# An antibody Fv against a Deinococcus alkaline shock protein-related protein

The target was an alkaline shock protein-related protein from Deinococcus.

Target sequence: MATPEVDISKSVLLDIAATTLEGIEGTEIAAAPLKMGEVIRNQPGSRRPRALRVTREGQDVTVDLGLNVDYGRNLLAVSQQAQRAVRENIELMTGLKVRAVNVAVQGVCLPRGQAS

Starting Fv, numbered sequentially along each chain: VH: QITLKESGPTLVKPTQTLTLTCTFSGFSFSSASVGVSWIRQPPGKALEWLALIYGVDIRRNNPSLKSRLTVTKDTSKNQVVLTMTNMDPVDTATYYCARSGFPPYFDYWGQGTLVTVSS VL: DIQMTQSPSSLSTSVGDRVTITCRASQGISTKLAWYQQKPGKAPKLLIYEASKLASGVASRFSGSGSGTDFTFTISSLQPEDVATYFCQQYRGFPLTFGQGTKLEIK

Modelled complex:
């Protein structure tokens, strides 16, 4: 018998979530929060990991993400849009169940690239 | 600019295996968000989705044809290959490859290639 | 499988008229619906995605609306170049499925 379990890697789940969020206007994935003891002012050009984590327990998936949202947007509506989109795409693409998509708004940005 | 083009045989005999290649430019599988689908349209009939493959390693086949279809990609050549076994005259159609969004709607299409299956 | 049913199957109307085409899904698809235009002998062209969002480079006379199971595609003022067959496509679930098409003609 073929194995019944789908072998979906964590990196695939992260890619699905990140790709989904790129399609939501007025948002970006925030940088992960600094740890205690890190320099308050980061150096120009340094990168922090994204505030995006996926946890899998069997066929269940939990997504934790931090967003920066453009100024003037309805933060609740945008967060709910992100939750639905990430859940829907993970479930569509993988067949896994999404237990939760936990969204924290970590920042509010001035809109810079209004031209599309 | 984004283009896709289908290539392969235009005439296939019943029971033979069809192999079609989609060659595309203006995008690449280095983006995880991009996929390519195969869709067919029998003359005068509705479109039927066949298969999908993404830059992220996800692929799907239409379950009505599942044992007959194989889809593969060659990232370095910007190509996707569809293989369809045991061709029958009912499989006569125009075959398209199309760029798939994430989730999969189809924003750019190749011109299509008519494949006729007859003795 | 999610079946997509379009109506009408064909439609003949005059330049300048408002055109309405509907698409019904056999189960809820949220807003995961696209509309395509296909001219004879040509590949389909994307017009609308997410039920209501206009694809890049598409004329503003085209619009879409709806969610759940009932969707509407509208051409606000028909132009001669809009003669084509129009299809809806759902992407809420695999297999991806298309409506049977609506053939639009100018009388």
């Amino acid at each position: 018998m073929a194995t019944p379990e789908v072998d979906i890697s964590k990196s695939v789940l992260l890619d699905i979530a990140a790709t989904t969020l790129e399609g939501i206007e007025g948002t970006e994935i925030a940088a992960a929060p600094l740890k205690m003891g890190e320099v308050i002012r980061n150096q120009p050009g340094s990168r922090r990991p994204r505030a995006l984590r996926v946890t899998r327990e069997g066929q269940d998936v939990t997504v934790d993400l931090g967003l920066n949202v453009d100024y003037g947007r309805n933060l609740l509506a945008v967060s709910q849009q992100a939750q639905r989109a990430v859940r829907e795409n993970i479930e569509l693409m993988t067949g896994l169940k999404v237990r939760a998509v936990n969204v924290a708004v970590q920042g509010v940005c001035l809109p810079r690239g209004q031209a599309s | 600019q984004i283009t896709l083009k289908e290539s392969g045989p235009t005439l296939v005999k019943p029971t033979q295996t069809l192999t079609l290649t989609c060659t595309f430019s203006g995008f690449s599988f280095s983006s995880a968000s991009v996929g390519v689908s195969w869709i067919r349209q029998p003359p005068g009939k509705a479109l039927e989705w066949l298969a999908l493959i993404y830059g992220v390693d996800i692929r799907r086949n239409n379950p009505s044809l599942k044992s007959r279809l194989t889809v593969t990609k060659d990232t370095s050549k910007n190509q996707v290959v569809l293989t369809m076994t045991n061709m029958d005259p009912v499989d006569t159609a125009t075959y398209y490859c199309a760029r798939s969004g994430f989730p999969p709607y189809f924003d750019y299409w190749g011109q299509g290639t008519l494949v006729t299956v007859s003795s | 499988d999610i079946q997509m049913t379009q109506s009408p199957s064909s439609l003949s109307t005059s330049v300048g008229d408002r055109v309405t085409i509907t698409c019904r899904a056999s189960q809820g698809i949220s807003t995961k619906l696209a509309w395509y235009q296909q001219k004879p002998g040509k590949a389909p062209k994307l017009l609308i995605y997410e039920a209501s969002k206009l694809a890049s480079g598409v004329a503003s006379r085209f619009s879409g609306s709806g969610s759940g199971t009932d969707f509407t595609f509208t051409i606000s003022s028909l132009q001669p170049e809009d003669v084509a067959t129009y299809f809806c496509q759902q992407y809420r679930g695999f297999p991806l499925t298309f409506g049977q098409g609506t053939k639009l003609e100018i009388k």

All structures and binding effects described here were computed, and none was measured.

## VH CDR-H2 and CDR-H3 against the target helices

The first variant carried VH I58F, replacing a CDR-H2 isoleucine that lay against target V12, I16 and M93. The mutation was predicted to be unfavorable for binding, and the starting design remained the baseline. The phenylalanine kept only the M93 contact, suggesting that a flat, rigid ring fitted this hydrophobic patch less well than a branched side chain.

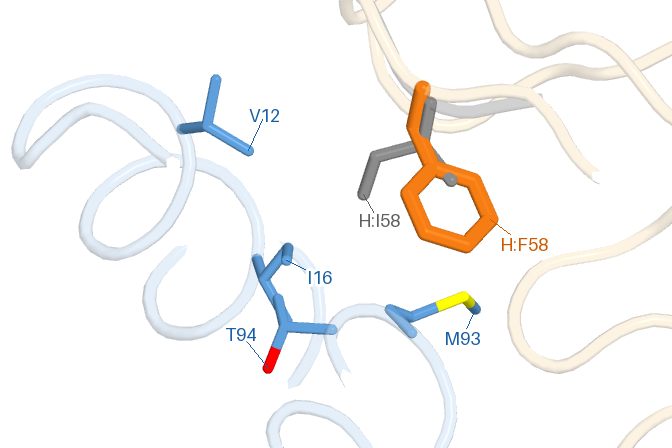
VH I58F, with the old side chain in gray, the new one in orange, and target V12, I16, M93 and T94 in blue. The close-ups each come from a single predicted structure, whose polar contacts are dashed; only those that persist from model to model count as bonds in the text.

VH P103R changed a CDR-H3 proline that only grazed target N89 and L92. In silico, affinity improved over the baseline, and the mutation was carried forward. The arginine formed a salt bridge with target E88 and a hydrogen bond to N89, so its length and charge probably engaged polar groups that proline could not. The pose also shifted, and target I16 exchanged its contact with VH I58 for one with VH A32.

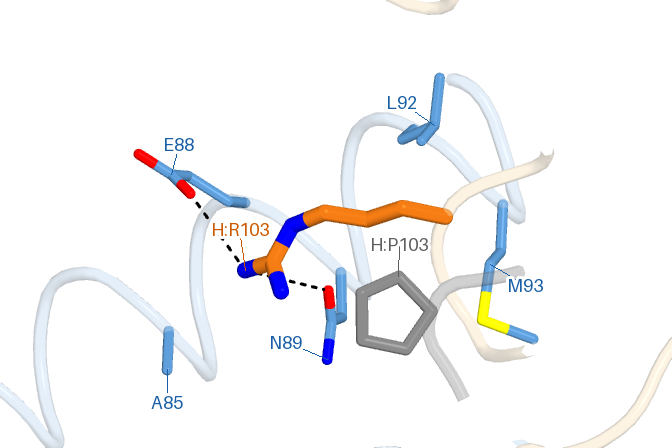
VH P103R beside target A85, E88, N89, L92 and M93.

VH I58M replaced the isoleucine that now rested on target V12 and M93. The variant showed a loss of predicted affinity and was set aside. Methionine reached target I8 and T94 but gave up both earlier partners, an exchange that apparently did not pay for so flexible a side chain.

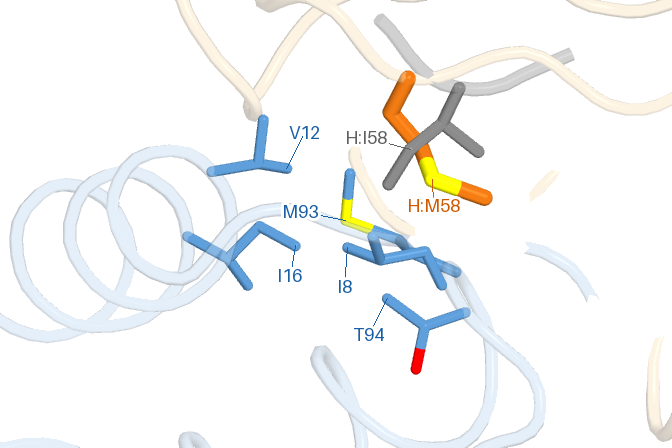
VH I58M among target I8, V12, I16, M93 and T94.

VH N61M and VH F102T were made together. N61 had no stable contact with the target, whereas F102 spread across target I16, T19, T20, N89 and M93. With both in place, the modelled Fv appeared to match the baseline, which was retained. VH M61 made no lasting contact, VH T102 kept only target N89 and M93, and VH P104 settled against target L92. The broad footprint of the ring thus seemed dispensable in this combination.

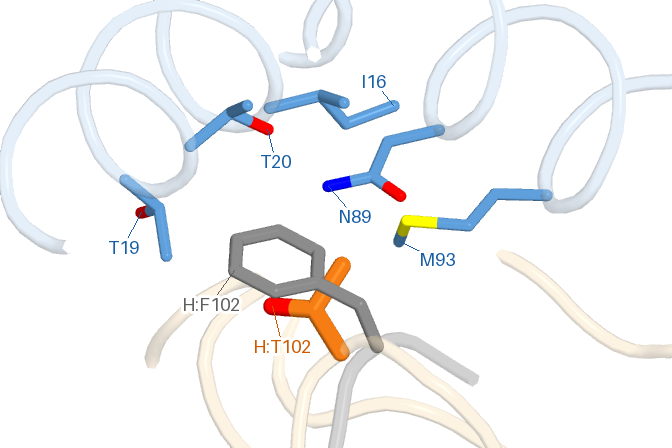
VH F102T opposite target I16, T19, T20, N89 and M93.

The next variant combined VH Y54A, at a tyrosine lying on target M93, with VH F102L at the same broadly contacting phenylalanine. The prediction was that recognition would continue essentially unaltered, and the baseline stood. The alanine scarcely reached M93, while the leucine held target I16, T19, T20 and N89. VH A32 lost target I16, but VH P104 gained L92, which may have offset some of the lost packing.

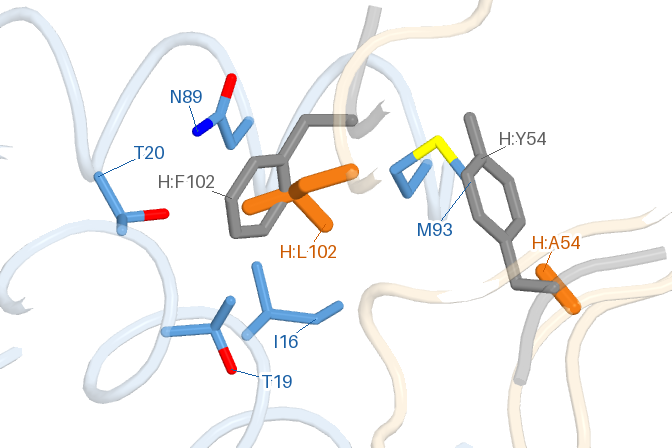
VH Y54A and F102L with target I16, T19, T20, N89 and M93.

VH S31G and VH Y54H altered a serine that brushed target D15 and the tyrosine on target M93. Modelled in complex with the target, this variant was seemingly a weaker binder, and it was dropped. Both new residues kept the old contacts, and VH P104 gained target L92, so the contacts did not explain the decline or assign it to either mutation.

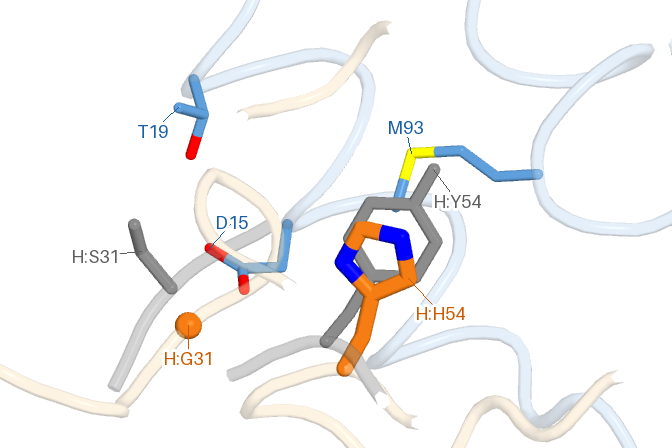
VH S31G and Y54H near target D15, T19 and M93.

VH Y54D changed the tyrosine over target M93 on its own. It was predicted to be strongly unfavorable for binding and was not kept. The complex could not be modelled with confidence, leaving no new contacts to interpret. One plausible cause was the cost of stripping water from a carboxylate beside a nonpolar methionine.

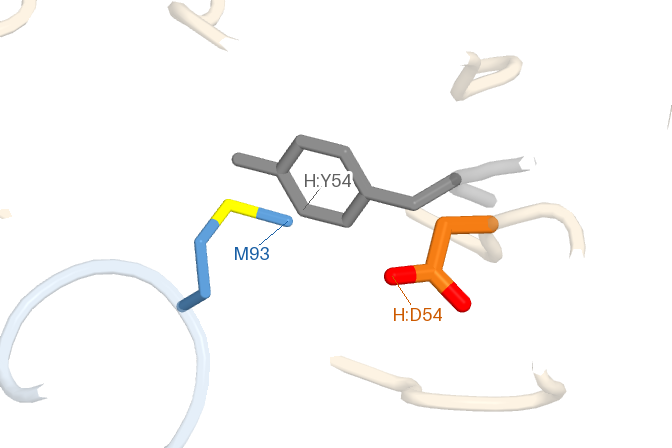
VH Y54D and target M93.

## Around target E88, L92 and M93

VL K32S replaced a CDR-L1 lysine that formed a salt bridge with target E88. Computed affinity was on par with the baseline, so the lysine stayed. Serine made no persistent contact with the target. The lost bridge probably contributed little, perhaps because VH R103 already paired with the same glutamate.

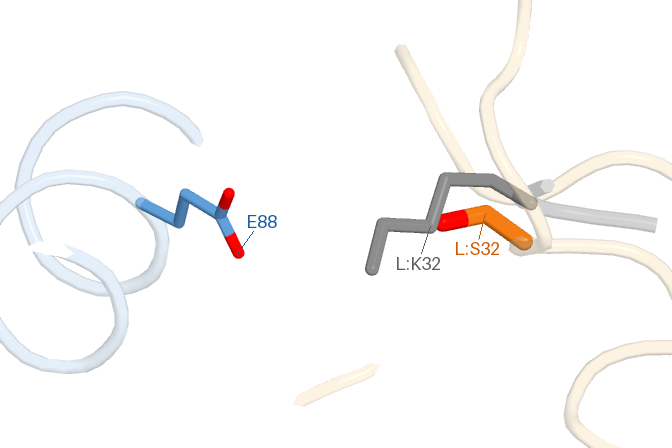
VL K32S and target E88.

VH I58L was paired with VL P95M. The isoleucine touched target V12 and M93, while the CDR-L3 proline had no stable target contact. This variant gave a gain in predicted affinity, and both mutations entered the baseline. VH L58 lay against target I8, M93 and T94, and VL M95 made no lasting contact. The pose shifted, bringing VH R103 against target E88 and L92 and VL K32 against L92, while VH V56 left target V12 and VL F94 left L92. Leucine may have helped by reaching I8 and T94 without surrendering M93, as methionine at that position had done. An indirect effect of VL P95M was also possible, so neither mutation could take sole credit.

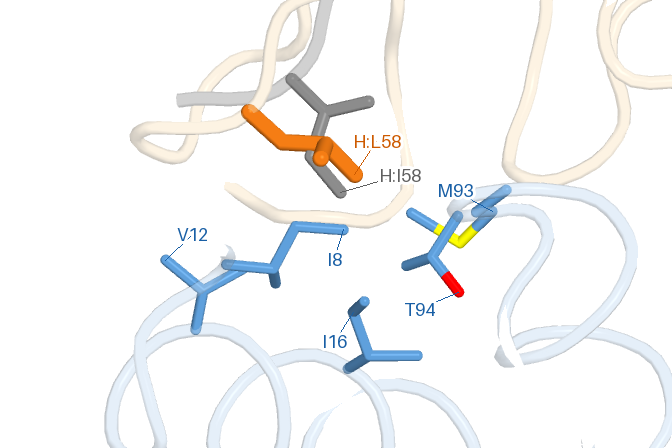
VH I58L among target I8, V12, I16, M93 and T94.

VL K32W replaced the lysine, which by now touched target L92 as well as pairing with E88. With tryptophan in place, the Fv was predicted to outbind the baseline, and the mutation was adopted. The indole lay against both E88 and L92, and VH P104 and VL Y91 also closed onto L92. Together with the neutral serine result, this suggested that covering nonpolar surface was worth more here than supplying a positive charge.

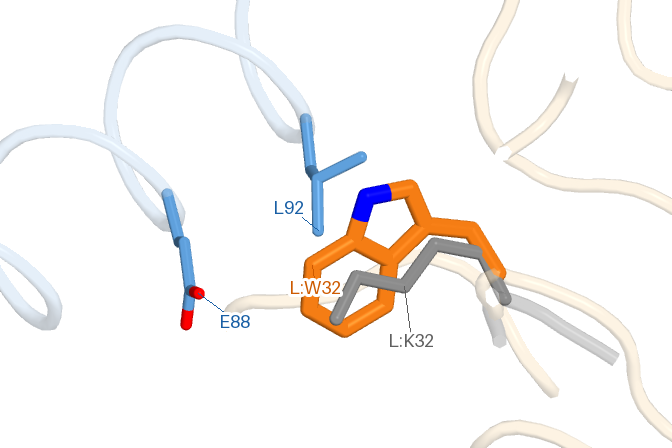
VL K32W beside target E88 and L92.

VH S33T and VH L58H changed a serine at the fringe of target T19 and the leucine on target I8, M93 and T94. Recognition was expected to deteriorate sharply, and the baseline was kept. The threonine remained peripheral. The histidine retained I8 and T94 but traded packing on M93 for a hydrogen bond to its backbone, while VH V56 regained target V12 and VH A32 lost I16. A polar ring in a hydrophobic patch was the likelier cause, although the two mutations were not separated.

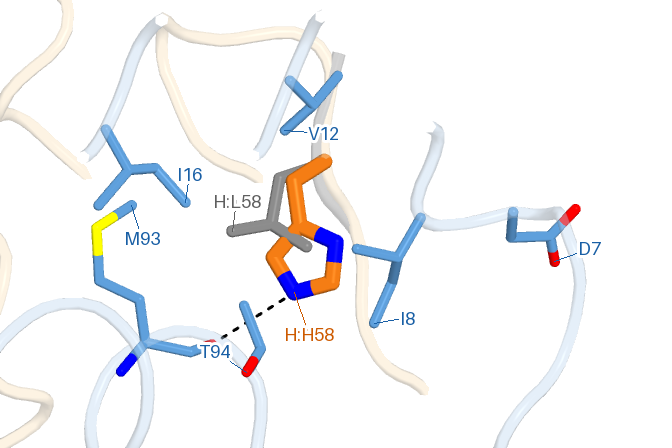
VH L58H with target D7, I8, V12, I16, M93 and T94.

VH Y54F removed only the hydroxyl from the tyrosine on target M93. In the modelled complex the variant seemed a far weaker binder, and it was discarded. The ring still met M93, but VH A32 lost target I16, VH F102 lost T20, and VH V56 moved from target D15 to V12. The cause may have been this wider rearrangement. A strict need for the hydroxyl was doubtful, since alanine had been tolerated alongside VH F102L in an earlier baseline.

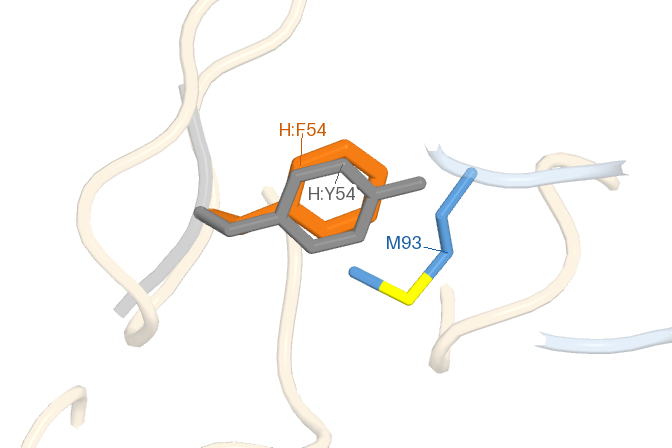
VH Y54F against target M93.

## VL CDR-L3 and the neighbouring VH loops

VL Y91N replaced a tyrosine that rested on target L92. The mutation was computed to be highly unfavorable for binding and was not retained. Asparagine hardly reached L92. In addition, VH R60 lost its hydrogen bond to the target M93 backbone, and VH R103 lost its bonds to target E88 and N89. The tyrosine therefore probably helped to position the polar contacts of the other chain.

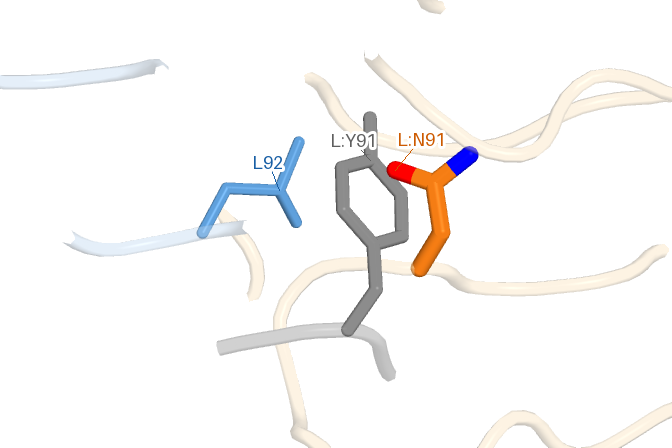
VL Y91N and target L92.

VL F94L changed a phenylalanine that lay on P4 and V6 in the target's N-terminal loop. The result was parity in predicted affinity, leaving the baseline as it was. Leucine kept target P4 and reached T94 and G95, while VH P104 lost target L92. This position seemed able to exchange one set of packing contacts for another at little cost.

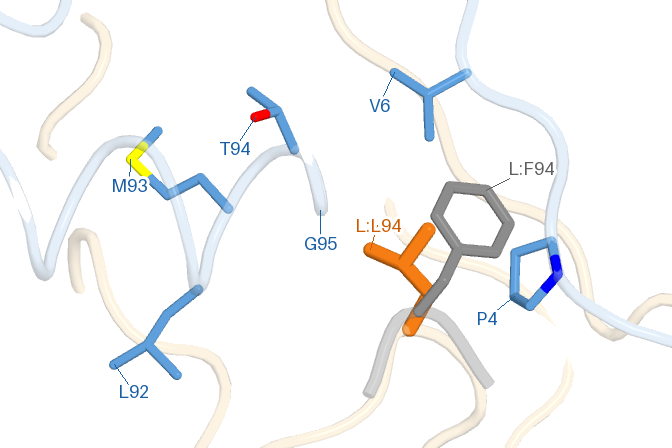
VL F94L with target P4, V6, L92, M93, T94 and G95.

VH Y54F was then combined with VH F102S. The tyrosine touched target M93, and the phenylalanine covered target T19, T20, N89 and M93. With both mutations in place, the modelled Fv fell far short of the baseline, and neither was kept. Both new residues touched M93 and the serine hydrogen-bonded to N89, but it no longer covered T19 or T20. VH A32 also lost target I16, and VL Y91 lost L92. Because Y54F alone had caused a large predicted loss, the part played by serine could not be judged.

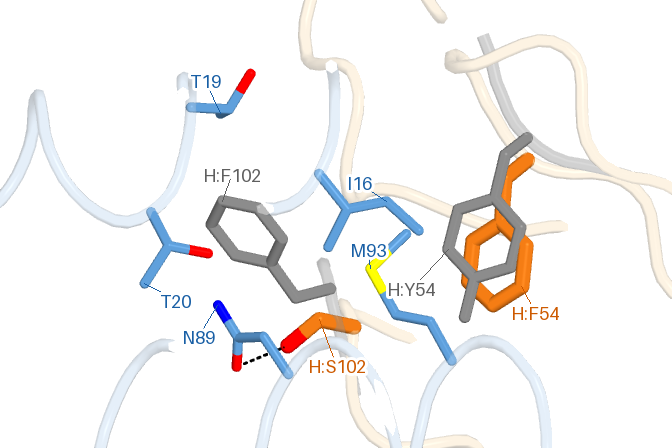
VH Y54F and F102S with target I16, T19, T20, N89 and M93.

VH R60F and VH R103Y replaced two arginines with aromatic residues. R60 had hydrogen-bonded to the backbone of target L92 and M93 and leaned on M93, while R103 had bonded to target E88 and N89 and lain along L92. Recognition was predicted to deteriorate greatly, and the baseline stood. No reliable pose emerged. Neither ring could reproduce the charge and multiple hydrogen-bond donors of a guanidinium group, which probably mattered, but the share of each mutation remained unknown.

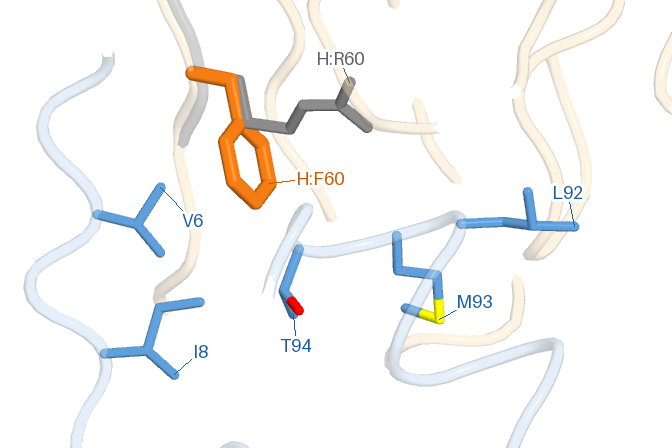
VH R60F, laid onto the earlier design's pose, with target V6, I8, L92, M93 and T94.

## The interface as a whole

The best design carried VH I58L, VH P103R, VL K32W and VL P95M. It was predicted to bind far better than the starting Fv, and its interface was modelled with confidence.

Final sequence: VH: QITLKESGPTLVKPTQTLTLTCTFSGFSFSSASVGVSWIRQPPGKALEWLALIYGVDLRRNNPSLKSRLTVTKDTSKNQVVLTMTNMDPVDTATYYCARSGFRPYFDYWGQGTLVTVSS VL: DIQMTQSPSSLSTSVGDRVTITCRASQGISTWLAWYQQKPGKAPKLLIYEASKLASGVASRFSGSGSGTDFTFTISSLQPEDVATYFCQQYRGFMLTFGQGTKLEIK

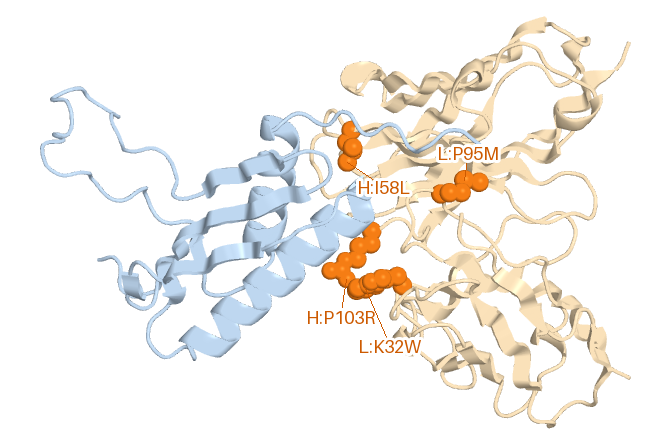
The final complex, with the target in pale blue, the Fv in pale orange and the side chains that differ from the start as orange spheres.

The predictions favored a binder that enclosed target L92 and M93 and satisfied the polar groups beside them. Around L92, this meant large aromatic side chains at VL 32 and VL 91, with arginine at VH 103 reaching target E88 and N89. Around M93, it meant a branched aliphatic residue at VH 58 (best as leucine, tested only with VL M95), tyrosine at VH 54, and arginine at VH 60 bonding to the target backbone. VL 94 accepted leucine, VH 102 accepted threonine or leucine within paired mutations, and VL 32 did not need its charge.

The predictions argued against phenylalanine or methionine at VH 58, aspartate or even the conservative phenylalanine at VH 54, and asparagine at VL 91. On the weaker evidence of paired mutations, they also disfavored histidine at VH 54 or VH 58, and replacing both interface arginines with aromatic rings.